Researcher: The target is a MoaD/ThiS family protein, with this sequence: MNQIIKVKIAASRQWKELEFKAGMRVKDVLETLRYHPASIALTSLNGTQSDENAELKDGDELIFVPSIGGG

The starting binder is a 122-residue nanobody: QVQLQESGGGSVQAGGSLKLSCAASGRFSKLLIVGWFRQAPGQDREFVATIDTDGNTNYADSVKGRFTISRDNAKNTGYLQMNSLKPEDTAVYYCAAVVLPITEDGDRDLYWGQGTQVTVSS

Computed backbone of the complex, before any changes:
């Protein structure tokens, strides 16, 4: 079933919708957004701090805050 | 509908300490994740620290061992204890928080404070 996930980068005021596919992980979303996982200081998955390997579900909400100025 | 207000900023000599507070107000159930970021003049905003509801913390390498993030859930307030301050810590410090909305239909969104100035003199 093709559904969506909602994603926000900290500087954005709008949620972006991406197509959800079974087996999708946080790192797949970062790749789509052209972010290296190491450049992310905070990953919020449905309000819980998470990492790049977490598996996503249909309807999940992701917020990323980049590590600006950090290597 | 959520406001974050930083306080506790100011001027201090190198080697000194300050404790920042971030108080949340408005229509929300609770804070889920609290974070601190900072921005020096002419530079990009950079990550400092985060703490989640379970108390798990994360710190930028530049502040590890000197800064401690904490929270008081009953007061909906996050804190940043800054010790052994250096001139390069001079910046406007911003609080950020992911909140749990009152209604199940609301988004678990990210809010930012207005910032508090920290100035460290040599």
């Amino acid at each position: 079933m093709n559904q969506i996930i909602k994603v926000k980068i900290a500087a954005s005021r709008q949620w972006k919708e991406l197509e959800f596919k079974a087996g999708m992980r946080v790192k797949d979303v970062l790749e789509t957004l052209r972010y290296h996982p190491a450049s992310i200081a905070l990953t919020s998955l449905n309000g819980t701090q998470s990492d790049e390997n977490a598996e996503l579900k249909d309807g999940d909400e992701l917020i990323f805050v980049p590590s600006i100025g950090g290597g | 509908q959520v406001q974050l207000q930083e306080s506790g900023g100011g001027s201090v000599q190198a080697g000194g300490s300050l404790k920042l507070s971030c108080a949340a107000s408005g229509r929300f159930s609770k804070l889920l994740i609290v974070g601190w970021f900072r921005q020096a003049p002419g530079q990009d905003r950079e990550f400092v620290a985060t703490i989640d509801t379970d108390g798990n913390t994360n710190y930028a390498d530049s502040v590890k061992g000197r800064f401690t993030i904490s929270r008081d859930n009953a007061k909906n307030t996050g804190y940043l204890q800054m010790n052994s301050l250096k001139p390069e810590d001079t910046a406007v410090y911003y609080c950020a928080a992911v909140v749990l909305p009152i209604t199940e239909d609301g988004d678990r969104d990210l809010y930012w404070g207005q910032g508090t100035q920290v100035t460290v003199s040599s």

Where do they meet?

Modeller: The site is built from target strands carrying K8, A41 to S44, E61, I63 and V65, and loops carrying W15, N46 to Q49, S67 and I68. The nanobody uses its three CDR loops along with framework residues such as F37, F47 and W112. Numbering is sequential along each chain, not an antibody scheme. All structures and binding effects here are computed, not measured. Each mutant is compared with the template, the best design up to that point.

Researcher: What happens with I to T at position 33 in CDR1 and T to K at position 50 in CDR2?

Modeller: Predicted binding is greatly reduced. Binder I33 rests against target L42, S44 and Q49, while binder T50 touches that same leucine and hydrogen-bonds to the glutamine. The mutant has no reliable pose, but a smaller polar residue and a long charged one may cover the leucine poorly.

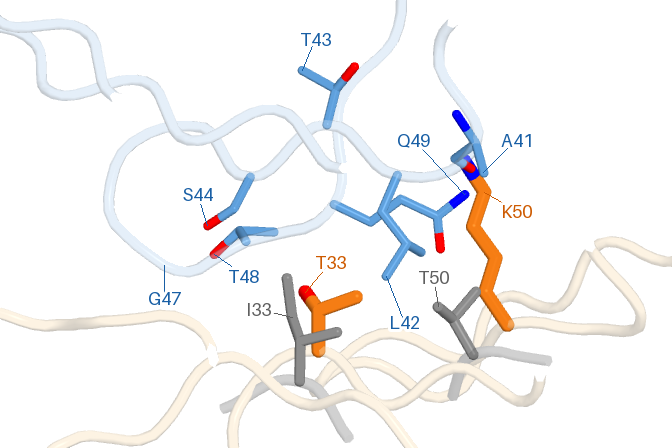
I to T at position 33 and T to K at position 50, with old side chains gray, new ones orange, and target residues including L42 and Q49 blue. In every panel, a dashed line is a polar contact in that particular model; some don't hold up in repeat predictions, and the text doesn't count them.

Researcher: And L to Y at position 32 in CDR1, with D to W at position 107 in CDR3?

Modeller: That scores below the template. Binder L32 lies against target G47. Binder D107 forms a salt bridge with target K6 and a hydrogen bond with target W15, though it sits near the like charge of target E61. Tryptophan cannot keep the salt bridge, but where either new ring would sit is uncertain.

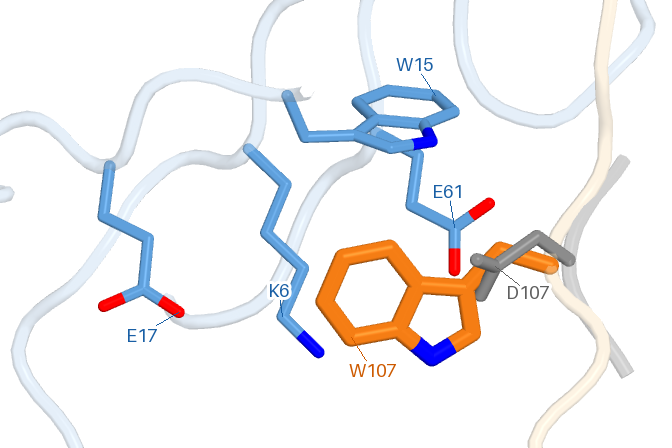
D to W at position 107, near target K6, W15 and E61.

Researcher: What about N to I at position 58 in CDR2?

Modeller: Predicted affinity is lower. Binder N58 only grazes target A41, and the mutant cannot be placed with confidence, so the contacts do not explain the drop.

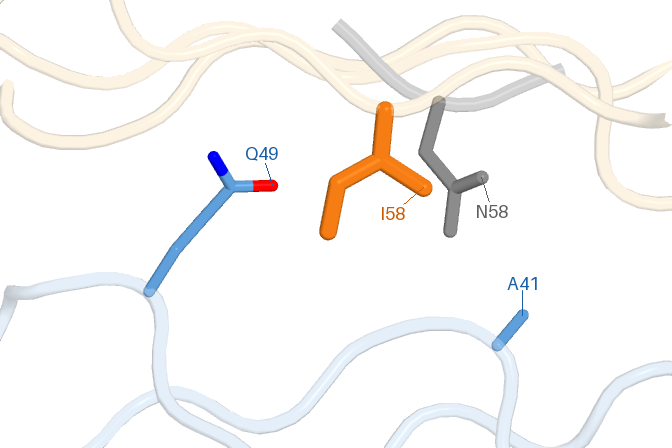
N to I at position 58, with target A41 and Q49.

Researcher: How does I to Q at position 33 fare with D to W at position 109 in CDR3?

Modeller: It comes out far behind in the prediction, with no dependable pose. Glutamine puts a polar amide where isoleucine meets target L42, and tryptophan removes the charge that pairs binder D109 with target K8. Either loss could matter.

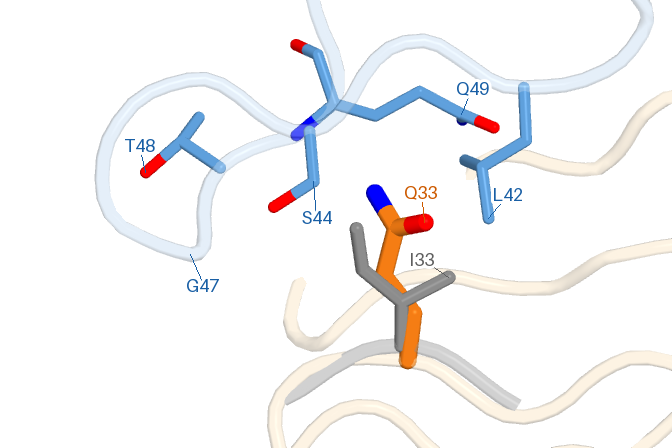
I to Q at position 33, laid onto the template's pose beside target L42, S44 and Q49.

Researcher: What does L to N at position 32 do alone?

Modeller: On this template it is computed to be unfavorable. Leucine's nonpolar contact with target G47 may be missed, and the pose is too uncertain to say whether the amide finds a partner.

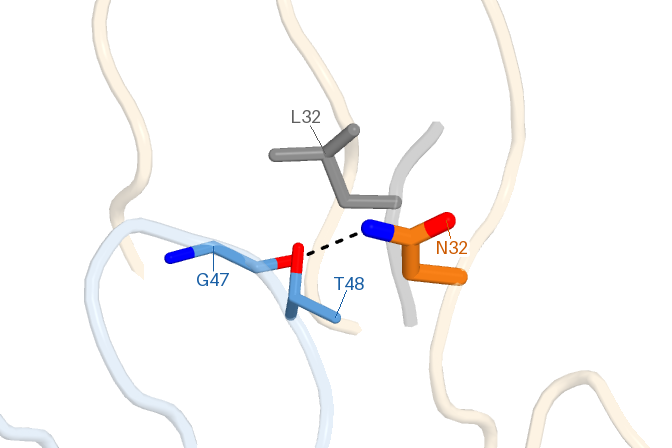
L to N at position 32, beside target G47 and T48.

Researcher: And L to I at position 32?

Modeller: It also scores below the template. Isoleucine is similarly nonpolar but branches closer to the backbone, which might alter the fit against target G47. There is no trustworthy pose to confirm that.

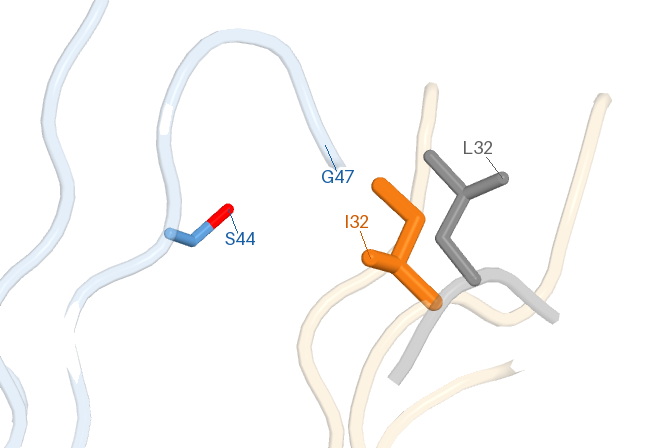
L to I at position 32, with target S44 and G47.

Researcher: Take T to N at position 50 and D to N at position 52 in CDR2, plus R to E at position 108 in CDR3.

Modeller: Predicted affinity is much lower. In the template, binder T50 and D52 both meet target Q49, and binder R108 hydrogen-bonds to the backbone of target N46. Glutamate cannot donate that bond and might be repelled by target E61, but the pose is unresolved and the mutations' effects cannot be separated.

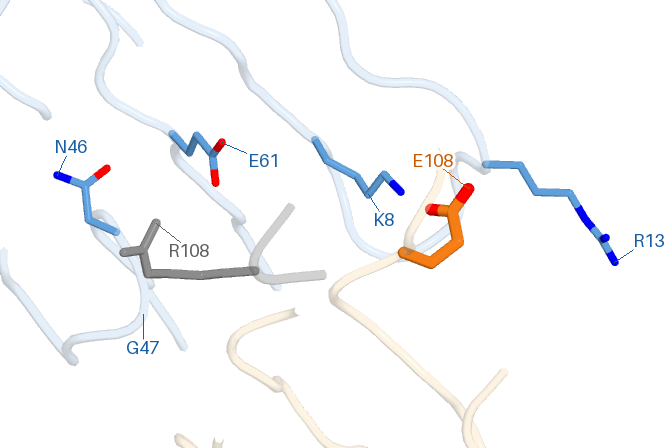
R to E at position 108, overlaid on the template's pose near target N46, G47 and E61.

Researcher: What about I to F at position 33 by itself?

Modeller: Predicted binding is sharply reduced, and no clear pose emerges. Being hydrophobic is evidently not enough here. The rigid ring may fit poorly into the space isoleucine occupies against target L42, S44 and Q49.

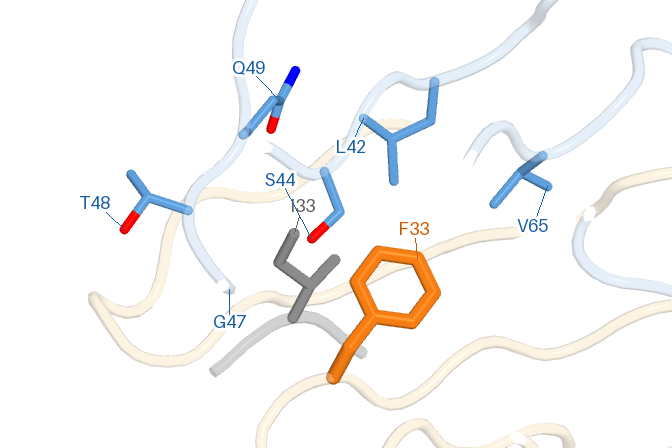
I to F at position 33, among target L42, S44 and Q49.

Researcher: And D to S at position 52, N to D at position 56 in CDR2, and V to A at position 98 in CDR3?

Modeller: The mutant scores far below the template. Binder D52 contacts target Q49, which binder N56 only brushes, and binder V98 sits against target I63. Alanine could leave that nonpolar contact underfilled, although without a reliable pose no single mutation can take the blame.

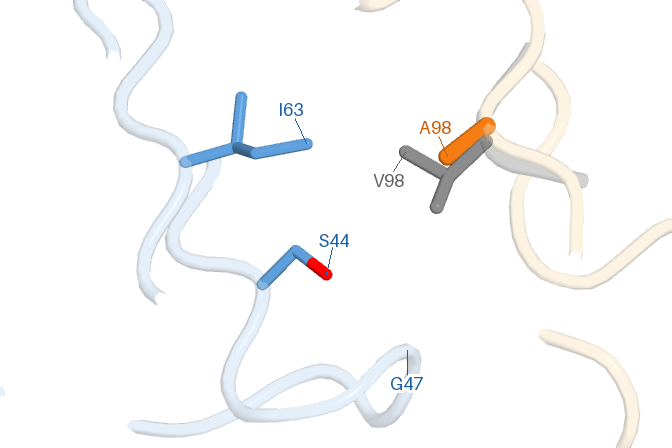
V to A at position 98, laid onto the template's pose near target S44 and I63.

Researcher: How about D to N at position 52 alone?

Modeller: It comes out behind in the prediction. The side chain beside target Q49 keeps its size but loses its charge, so charge or hydrogen-bonding pattern may matter. The mutant's placement is uncertain.

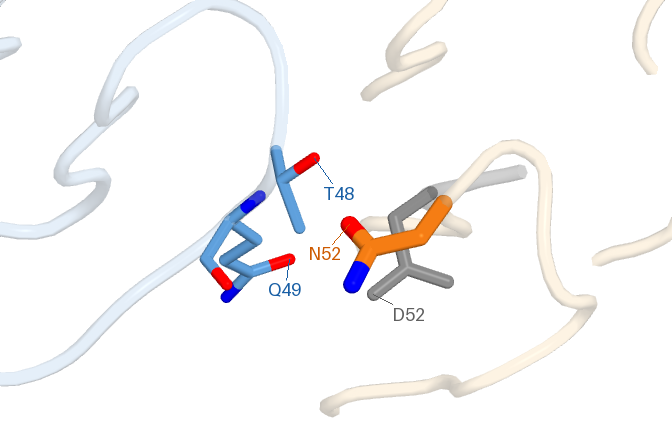
D to N at position 52, beside target T48 and Q49.

Researcher: And V to H at position 98?

Modeller: That is computed to be strongly unfavorable. A larger, polar ring replaces the compact valine against target I63. It plausibly suits that nonpolar neighbor less well, though no firm pose shows this.

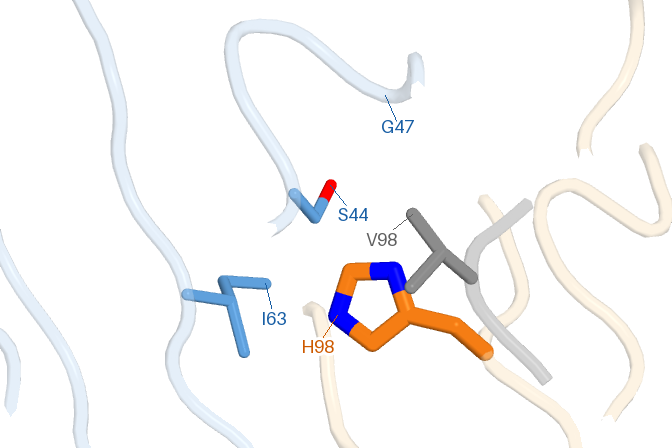
V to H at position 98, with target S44, G47 and I63.

Researcher: What comes of L to Q at position 32, I to H at position 33 and D to A at position 52?

Modeller: Predicted binding is reduced, so the starting design remains the template. The original residues cover target G47, L42, S44 and Q49. Making the CDR1 pair polar while shortening binder residue 52 may loosen that cover, but the new contacts cannot be assigned.

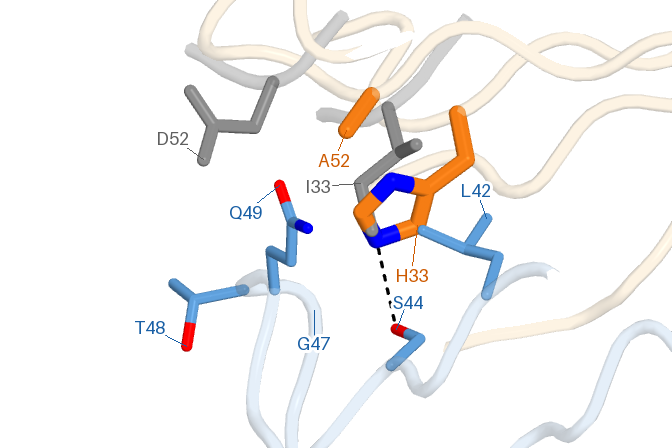
I to H at position 33 and D to A at position 52, near target L42, S44 and Q49.

Researcher: Consider N to K at position 58, D to T at position 107 and R to H at position 108.

Modeller: This mutant scores far above the template and replaces it. Binder K58 hydrogen-bonds to the backbone of target A41, which asparagine hardly reaches. Binder T107 gives up the salt bridge to target K6 and the hydrogen bond to target W15, but still leans on that tryptophan and now hydrogen-bonds to target E61. Binder H108 trades arginine's bond to the target N46 backbone for packing against target N46, G47 and E61. Replacing repulsion near that glutamate with a hydrogen bond probably helps, although the credit belongs to the group.

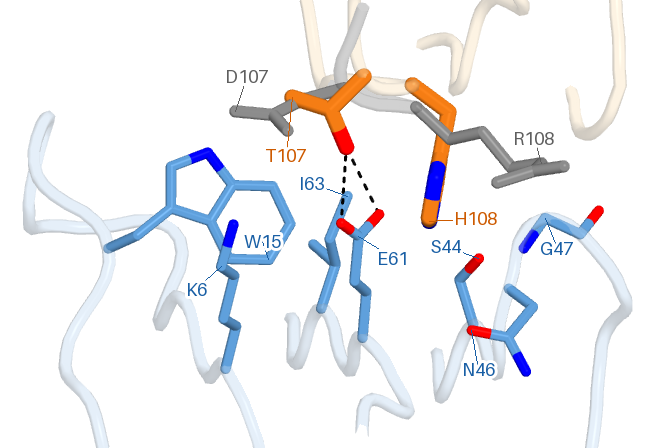
R to H at position 108 and D to T at position 107, with target K6, W15, N46 and E61.

Researcher: What about L to R at position 100 and P to L at position 101, both in CDR3?

Modeller: Predicted affinity is higher, and both are carried forward. Neither original residue has a steady target contact. Binder R100 only skims target N46, and binder L101 holds no lasting contact, so the interface offers little explanation. An effect on loop shape is possible.

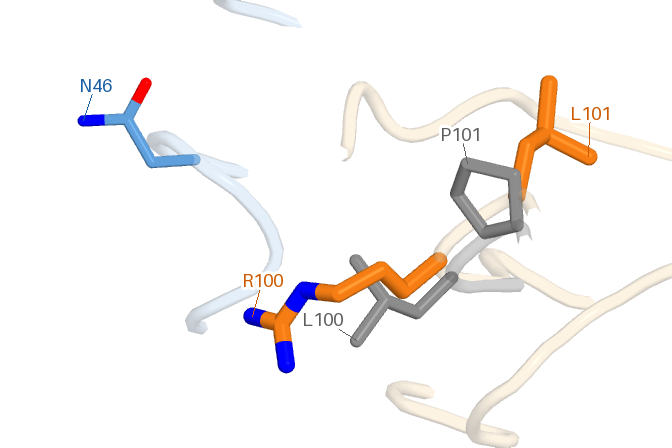
L to R at position 100 and P to L at position 101, with target N46.

Researcher: And T to L at position 50 with K to A at position 58?

Modeller: Predicted binding is essentially unchanged, and the template stays. Binder L50 lies against target L42 and Q49 without threonine's hydrogen bond, while binder A58 loses the bond to target A41. Binder D52 gains contact with target Q49. Added packing may offset the lost bonds, or those bonds may contribute little.

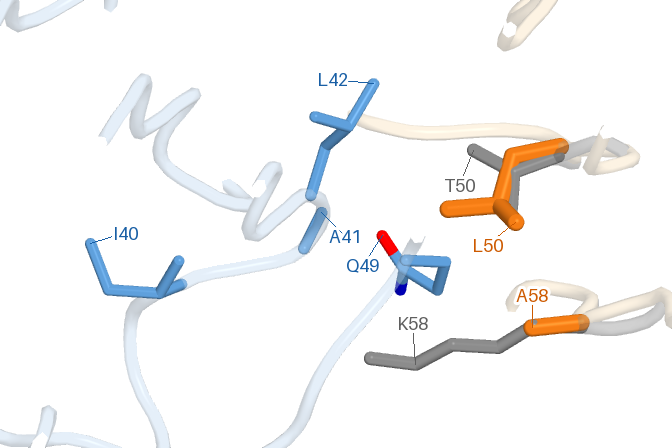
T to L at position 50 and K to A at position 58, near target A41, L42 and Q49.

Researcher: How does I to P at position 33 do with D to W at position 52?

Modeller: It comes out about level in the prediction and is not kept. Proline retains only the contact with target L42, while tryptophan spreads over target L42, T43, S44, T48 and Q49, where aspartate merely brushes the glutamine. Binder V98 gains contact with target I63, but binder T50 and K58 lose their hydrogen bonds, and binder H108 its packing against target E61. The large ring may make up for surface that proline uncovers.

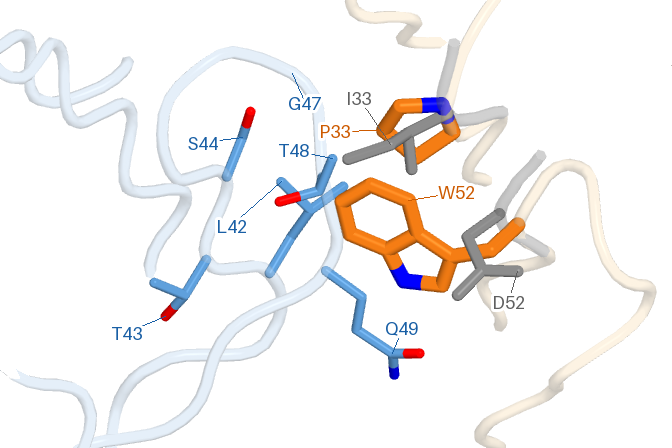
I to P at position 33 and D to W at position 52, with target L42, T43, S44 and Q49.

Researcher: What does L to N at position 32 do on the current template?

Modeller: Predicted binding is improved, making this the new template. Binder N32 keeps the contact with target G47 and adds a hydrogen bond to its backbone, a natural partner for an amide since glycine has no side chain in the way. Binder K58 gains a bond to the target I40 backbone, and binder W112 reaches target G70. Binder H108 exchanges packing against target E61 for a backbone hydrogen bond. The same mutation is computed to be unfavorable in the starting design, so the intervening mutations may position the amide to bond.

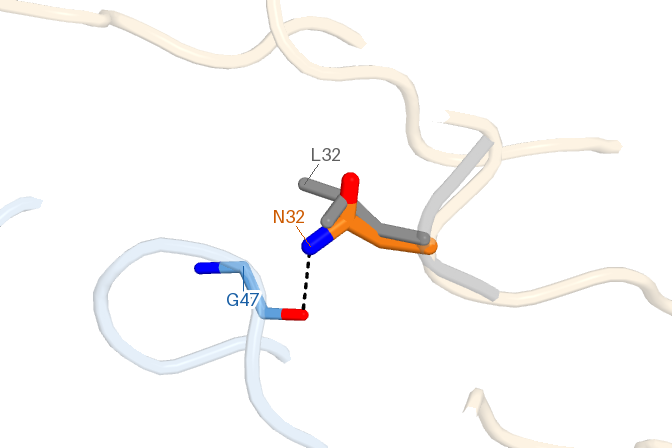
L to N at position 32, beside target G47.

Researcher: And D to S at position 109?

Modeller: It scores below the template. The salt bridge to target K8 disappears, and serine only lightly touches target K8 and I63. Binder H108 regains packing against target E61, but the contacts with target I40 and G70 are lost. A short, neutral side chain seems a poor substitute for a carboxylate facing lysine.

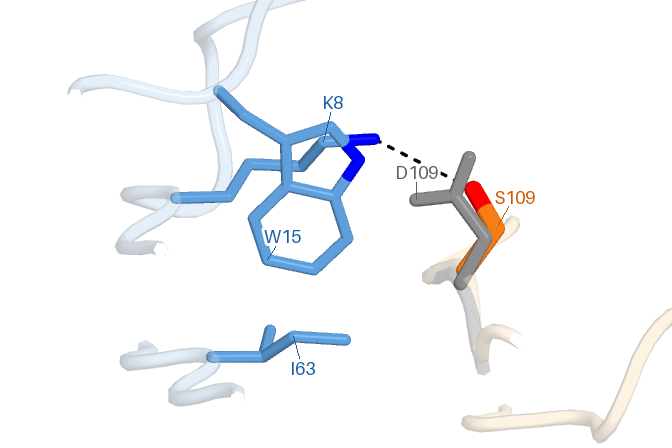
D to S at position 109, with target K8, W15 and I63.

Researcher: What about N to Q at position 32, I to M at position 33 and D to N at position 109?

Modeller: Predicted affinity is far lower. Binder Q32 touches target G47 without the backbone bond, binder M33 keeps isoleucine's partners, and binder N109 turns the salt bridge with target K8 into a hydrogen bond. Binder H108 loses a bond to target E61 and gains one to the target N46 backbone. Binder D52 gains contact with target Q49, while binder W112 leaves target G70. Poorer polar pairing may explain the drop, but no mutation is isolated.

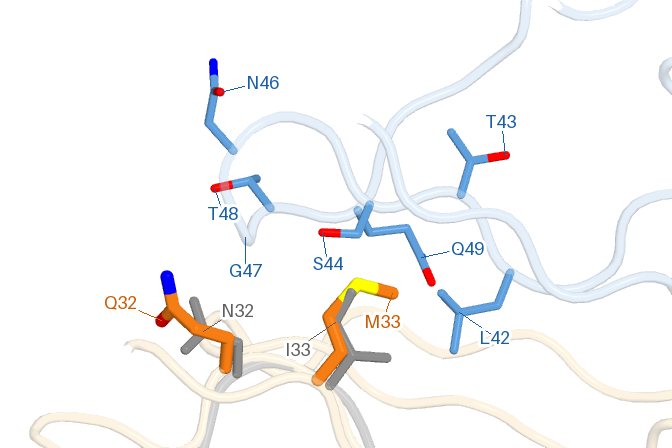
I to M at position 33 and N to Q at position 32, near target L42, S44, G47 and Q49.

Researcher: Which design is best overall?

Modeller: The one carrying N32, K58, R100, L101, T107 and H108. It comes out far ahead of the start in the prediction, with a confidently modelled interface. Its sequence is: QVQLQESGGGSVQAGGSLKLSCAASGRFSKLNIVGWFRQAPGQDREFVATIDTDGNTKYADSVKGRFTISRDNAKNTGYLQMNSLKPEDTAVYYCAAVVRLITEDGTHDLYWGQGTQVTVSS

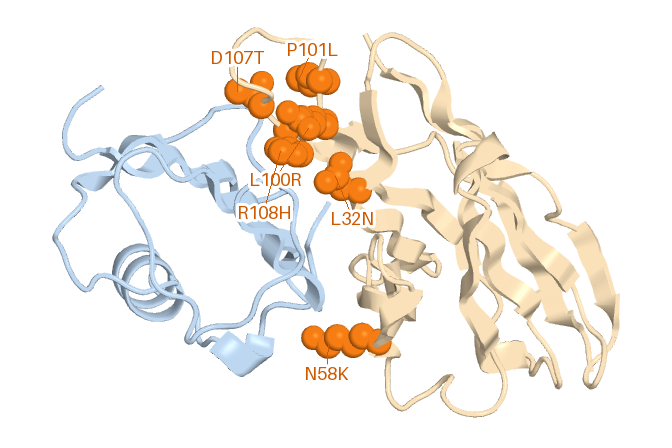
The final complex, with the target pale blue, the binder pale orange, and side chains that differ from the start as orange spheres.

Researcher: What does this target want from a binder?

Modeller: The predictions favor nonpolar cover over its strands: binder I33 against target L42, binder V98 and L110 against target I63, and the framework aromatics F37, F47 and W112 around target A41 and V65.

Around that core, they favor matched polar groups. Binder position 109 does best as aspartate, facing target K8. Binder K58, T107 and H108 are favored as a set, offering hydrogen bonds to the target backbone at I40 and A41 and to target E61, with no acid at binder position 107. Binder R100 and L101 help as a pair for unclear reasons. With those mutations present, asparagine at binder position 32 is favored for bonding to the target G47 backbone.

The predictions argue against phenylalanine at binder position 33, histidine at 98, isoleucine at 58, asparagine at 52 and losing the charge at 109. They favor leaving binder I33 in place, since its replacement breaks even only as proline accompanied by tryptophan at binder position 52.